Mutating a nanobody against a Roadblock/LC7 family protein

The starting design is a nanobody whose three CDR loops sit across helices and adjoining loops of a Roadblock/LC7 family protein from Nitrososphaeria. All structures and binding effects here are computed, not measured. Numbering is sequential along each chain.

Target: MDFEELCNKILEVDPHVRFTGVLDSKGDLVIEKNRDNVTLLNEQEVKMSIHYTFERWTRLQNLSYKFGKEKLSVTEYENVILISIQFGKNLFLLSTDPNIDYMNIISKTKTIIAELQN

Starting nanobody: EVQLVESGGGVVQPGRSLRLSCAASGFTISLSSMHWVRQAPGKGLEWIGNIYLTGNQKYNPSLKSLVTISRDDSTNTLYLQMNSLRAEDTAIYYCARRYYRSNGNPLANIDSWGKGTLVTVSS

The binder's Ser33 and Arg98 hold target Glu12 through a hydrogen bond and a salt bridge. In CDR2, Tyr52 lies along target Glu12 to Pro15, while Leu53 and Thr54 bond backbone to backbone with target Val13. CDR3 stretches between target Glu5 and Asp36. Each candidate is made from, and compared with, the best design so far, the parent.

In the S30E/L53V/Y100H candidate, the predicted hold on the target is much weaker. The parent's Leu53 rests against target Val13 and Lys108, and its Tyr100 against Asn8. The candidate cannot be placed reliably, and no single mutation can be blamed.

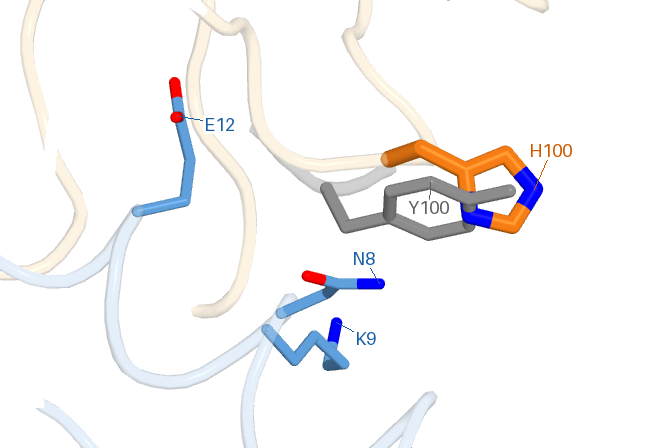
Y100H overlaid on the parent's pose, with the old side chain gray, the new one orange and target Asn8, Lys9 and Glu12 blue. Only one of the repeated predictions is pictured each time, with dashes for its possible hydrogen bonds; a bond that most other predictions lack is treated as absent in the text.

K58E/Y99L/R101Y raises predicted affinity, and this candidate becomes the parent. Tyr101 keeps the arginine's packing against target Leu11, Glu12 and Arg35, trading a salt bridge to Asp36 for hydrogen bonds to the backbones of Asp36 and Asn8. Leu99 gives up the tyrosine's bond to target Glu5, and binder position 58 makes no lasting contact. Tyr101 is a plausible source of the gain, but is not tested alone.

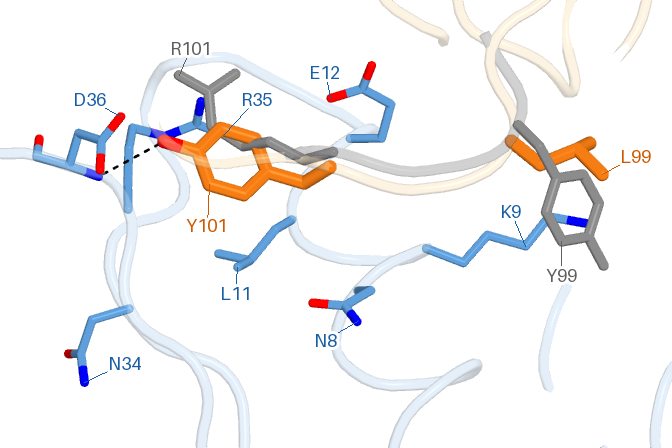
R101Y and Y99L with target Asn8, Leu11, Glu12, Arg35 and Asp36.

T54Y is classed, in the prediction, as strongly affinity-reducing. Thr54 fits among target Val13, Asp14, Asn104 and Ile105, hydrogen bonding to Asp14. Tyrosine yields no dependable pose, probably because its ring is too large for that niche.

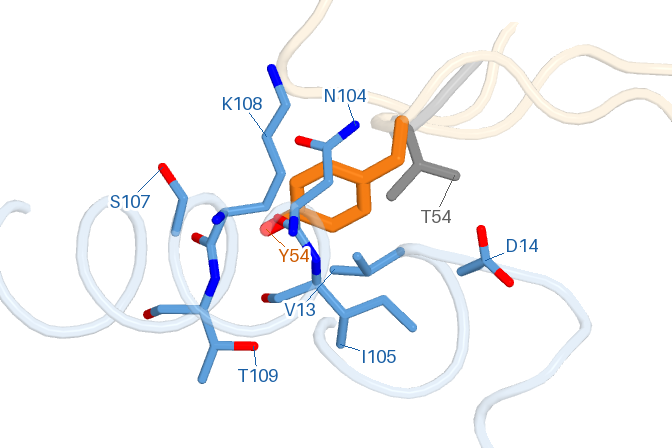
T54Y overlaid on the parent's pose among target Val13, Asp14, Asn104 and Ile105.

As a result of S30L/Y52W/Y101G, much predicted affinity is lost. Trp52 keeps the tyrosine's contacts and adds target Arg35, while Leu30, like the serine, only grazes target Lys108. Gly101 makes a backbone bond to target Glu12 but loses the tyrosine's packing and its bonds to Asn8 and Asp36, which may outweigh anything gained.

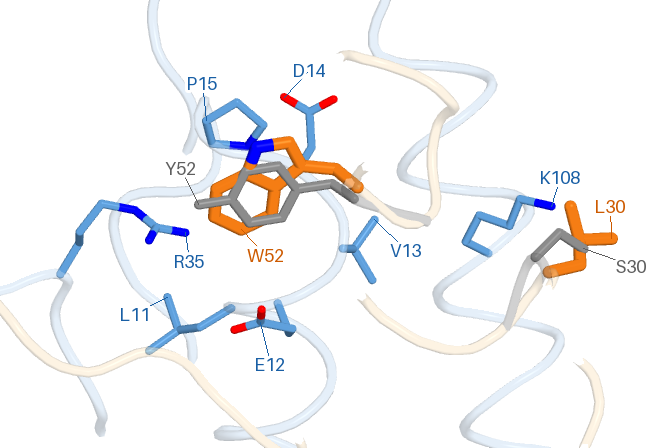
Y52W and S30L with target Glu12, Pro15, Arg35 and Lys108.

Modelling suggests that Y52D severely hinders recognition of the target. The ring covering target Glu12 to Pro15 is gone, and no convincing pose remains. A carboxylate here would probably be repelled by target Glu12 and Asp14.

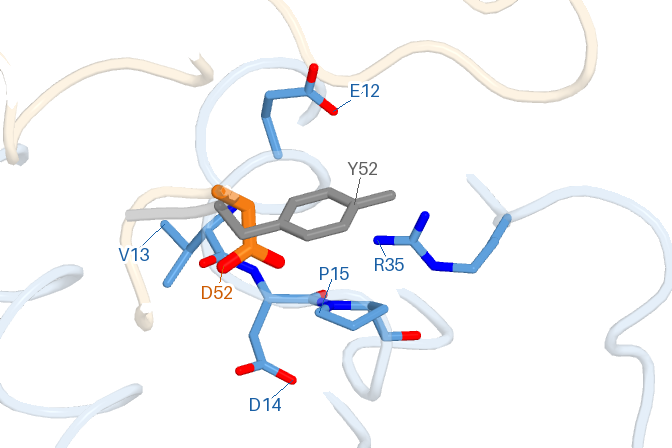
Y52D overlaid on the parent's pose beside target Glu12 to Pro15.

With Y52I, the predicted hold is also much weaker, and the placement again uncertain. Isoleucine is uncharged, so repulsion cannot explain both results. The target's Glu12 to Pro15 stretch seems to need a broad ring, with hydrophobicity alone insufficient.

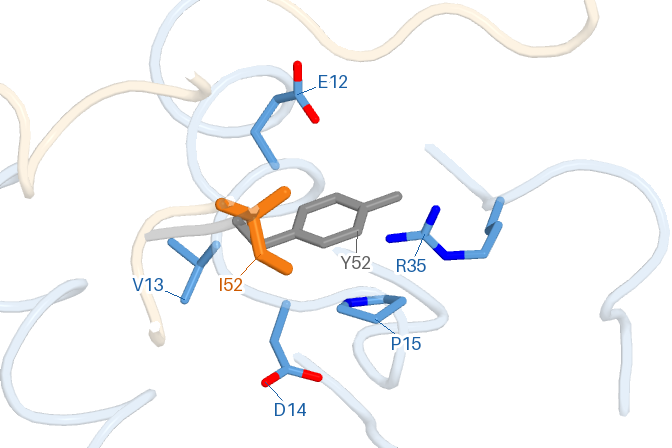
Y52I beside target Glu12, Val13, Asp14 and Pro15.

L99Y/Y100Q/G104S lowers predicted affinity. Gln100 still touches target Asn8 and Lys9 but lacks the tyrosine's packing against Glu5, and Ser104 loses the glycine's backbone bond to target Asp36. A new backbone bond from Tyr99 to target Lys9 apparently does not compensate.

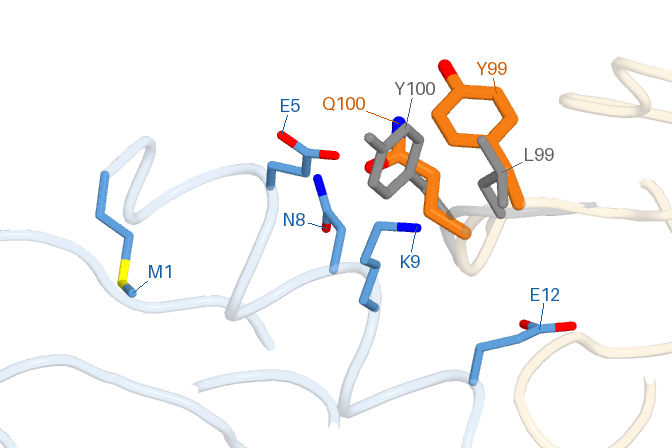
Y100Q and L99Y with target Glu5, Asn8 and Lys9.

G104F comes out as roughly affinity-neutral in the calculation, so the parent stays. Packing against target Asp36 replaces a backbone hydrogen bond to it, perhaps an even trade. There appears to be room for bulk here.

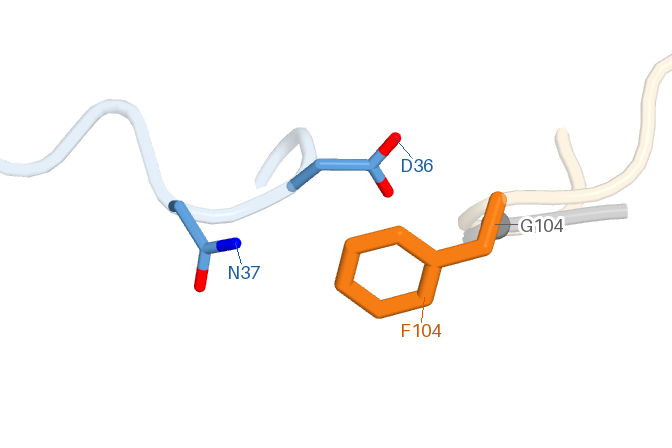
G104F beside target Asp36 and Asn37.

Through N103S, predicted affinity is gained, and the mutation is carried forward. Asn103 hydrogen bonds to the side chain and backbone of target Asp36, whereas serine hardly reaches that residue. The contacts do not explain this improvement.

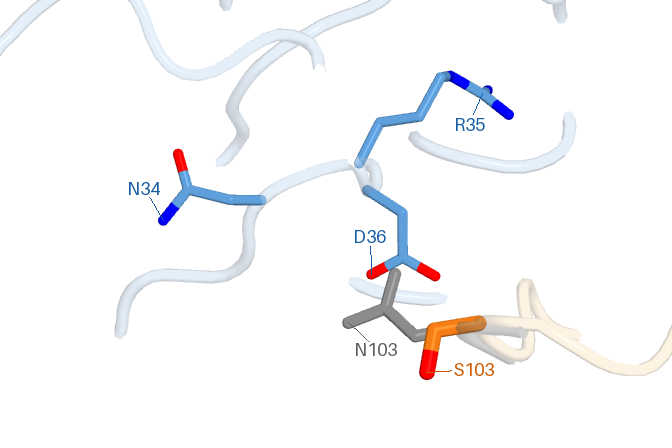
N103S beside target Asn34, Arg35 and Asp36.

The model suggests that T54N/Y100W/Y101Q greatly impairs recognition. These mutations disturb the threonine next to target Asp14, enlarge the ring against Glu5, Asn8 and Lys9, and remove the ring against Leu11 and Arg35. No trustworthy pose emerges, and their effects cannot be separated.

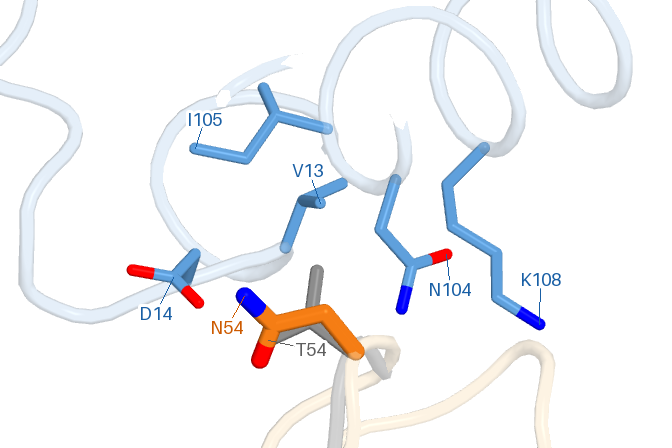
T54N overlaid on the parent's pose among target Val13, Asp14 and Asn104.

In the S32A/Y100R/G104S candidate, the predicted hold is stronger, making it the new parent. Arg100 keeps the tyrosine's packing against target Asn8 and Lys9 and adds a salt bridge to Glu5, although it sits near the positive charge of Lys9. This time Ser104 retains the backbone bond to target Asp36 and adds hydrogen bonding and packing there. Binder position 32 stays off the interface. G104S also appears in an earlier candidate predicted to be weaker, so its value may depend on its neighbours.

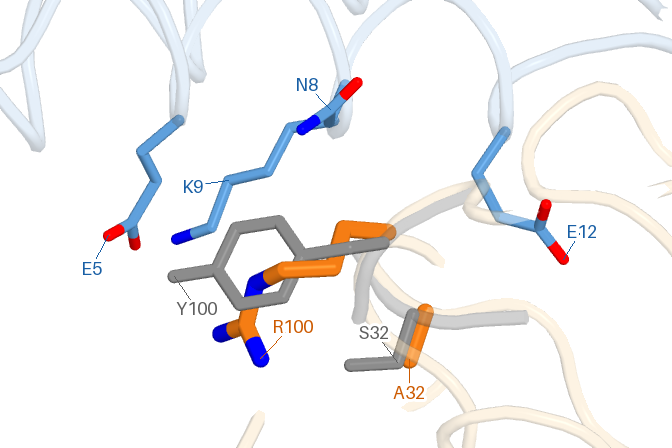
Y100R and S32A with target Glu5, Asn8 and Lys9.

L31F/S33N/S104G sharply lowers predicted affinity. Phe31 extends the leucine's contact with target Thr111 to Lys108 and Ile112, and Asn33 keeps the bond to target Glu12. However, Gly104 retains only the backbone bond to target Asp36, and binder Thr54 loses its bond to target Asn104. The larger CDR1 residues may shift how the binder sits.

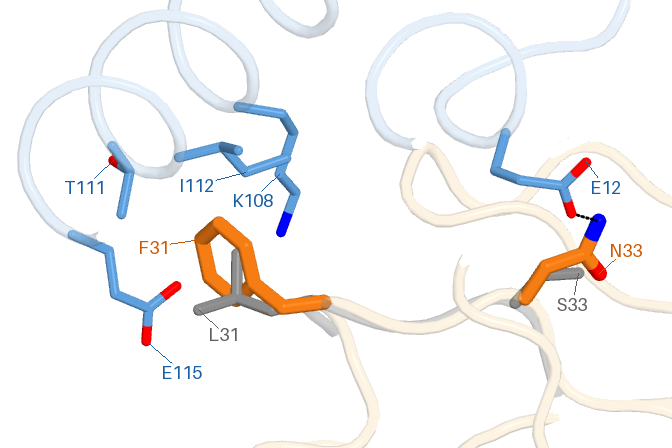
L31F and S33N with target Glu12, Lys108, Thr111 and Ile112.

R100G/S102N/N105S is computed to be strongly affinity-reducing. Gly100 forfeits the salt bridge to target Glu5, while binder positions 102 and 105 have no stable contacts before or after. Binder Tyr101 and Ser104 also lose bonds to target Asp36, suggesting that a flexible glycine may loosen the whole loop.

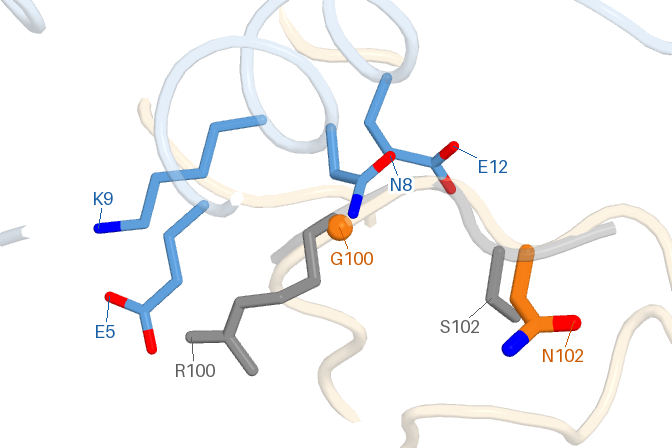
R100G and S102N with target Glu5, Asn8, Lys9 and Glu12.

As a result of R98N/R100N/Y101W, predicted affinity falls steeply. The parent's Arg98 and Arg100 form salt bridges with target Glu12 and Glu5, which short, neutral asparagines cannot replace. Tryptophan also puts a larger ring, without a hydroxyl, where Tyr101 meets target Leu11, Arg35 and Asp36. The candidate settles into no reliable pose, and any of these CDR3 mutations could contribute.

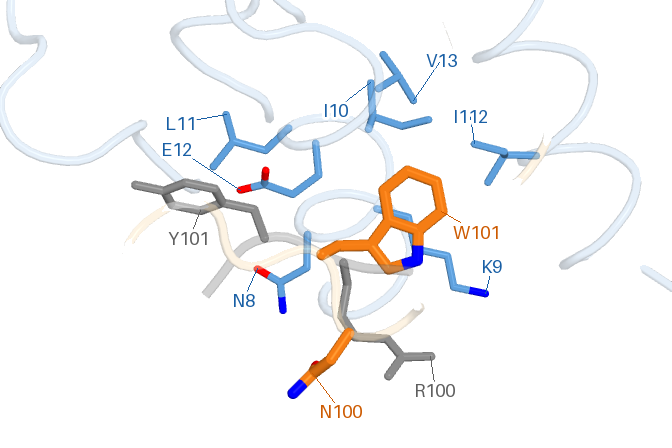
Y101W and R100N with target Asn8, Lys9, Leu11 and Glu12.

The calculation suggests that N56D/E58D/S103T greatly hinders recognition. Asn56, in CDR2, hydrogen bonds to target Asp14, whereas aspartate, similar in shape, sets a negative charge against it while still resting on Pro15. Binder positions 58 and 103 remain marginal, so repulsion is a reasonable explanation, though N56D is not isolated.

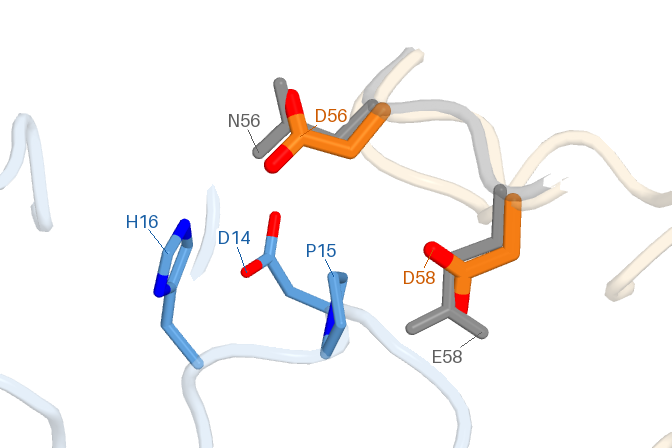
N56D and E58D with target Asp14, Pro15 and His16.

In the S30E/T54W/Y101S candidate, the modelled hold on the target is far weaker. In this parent, Ser30 hydrogen bonds to target Lys108, and a glutamate could in principle pair with that lysine. But tryptophan probably overfills the threonine's niche, as tyrosine seems to, and Ser101 has no ring to lay against target Leu11 and Arg35. The pose is too uncertain to show the new contacts, and the blame cannot be divided.

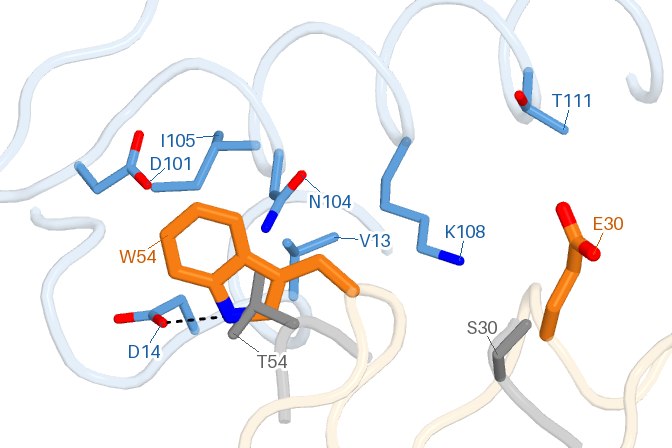
T54W and S30E overlaid on the parent's pose among target Val13, Asp14, Asn104, Ile105 and Lys108.

L53A/L99Y/S103R greatly lowers predicted affinity. Ala53 keeps the leucine's backbone bond to target Val13 and still touches Val13 and Lys108, though with a much smaller side chain, and neighbouring Thr54 stops packing against Val13. Tyr99 only brushes the target, while Arg103 rests against target Asp36 without a salt bridge. Poorer hydrophobic cover around target Val13 may contribute, but the contacts do not fully explain so large a loss.

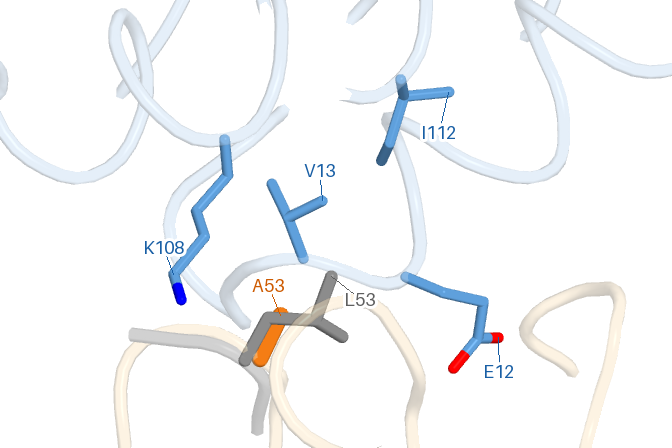
L53A with target Glu12, Val13, Lys108 and Ile112.

The best design overall carries S32A/K58E/Y99L/Y100R/R101Y/N103S/G104S. It is predicted to bind far better than the starting nanobody, and its interface is modelled with confidence.

Final nanobody: EVQLVESGGGVVQPGRSLRLSCAASGFTISLASMHWVRQAPGKGLEWIGNIYLTGNQEYNPSLKSLVTISRDDSTNTLYLQMNSLRAEDTAIYYCARRLRYSSSNPLANIDSWGKGTLVTVSS

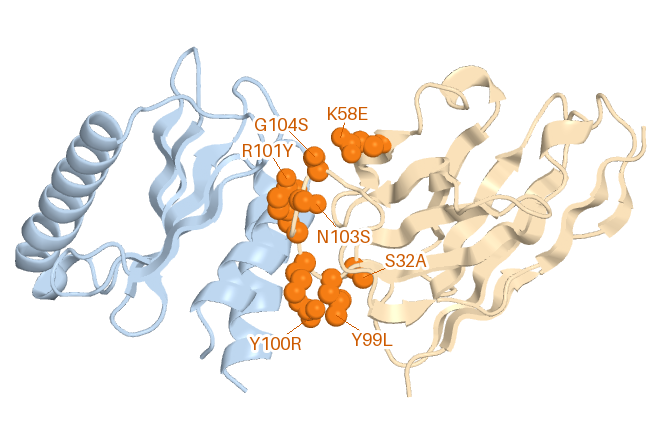
The whole final complex, with the target pale blue, the binder pale orange and the side chains that differ from the start as orange spheres.

The predictions favor a binder that keeps its CDR2 fitted closely to target Glu12 through Pro15. The clearest evidence, from single mutations, supports tyrosine over aspartate or isoleucine at binder position 52, and a compact threonine over a large ring at 54. Leu53 against target Val13 and a neutral Asn56 beside target Asp14 also look worth keeping, as do Ser30, Leu31 and Ser33 in CDR1, although these are only varied in combination.

In CDR3, the predictions favor complementing the target's acidic residues: Arg98 for Glu12, Arg100 for Glu5, and Tyr101 packed against target Leu11 and Arg35 while bonding to Asp36. These preferences also rest on combined mutations. Serine is preferred to asparagine at binder position 103, while 104 appears more tolerant, with serine able to bond to target Asp36. The things to avoid are negative charge near target Glu12 and Asp14, bulk at binder position 54, and cutting back the large side chains at 52, 98, 100 and 101.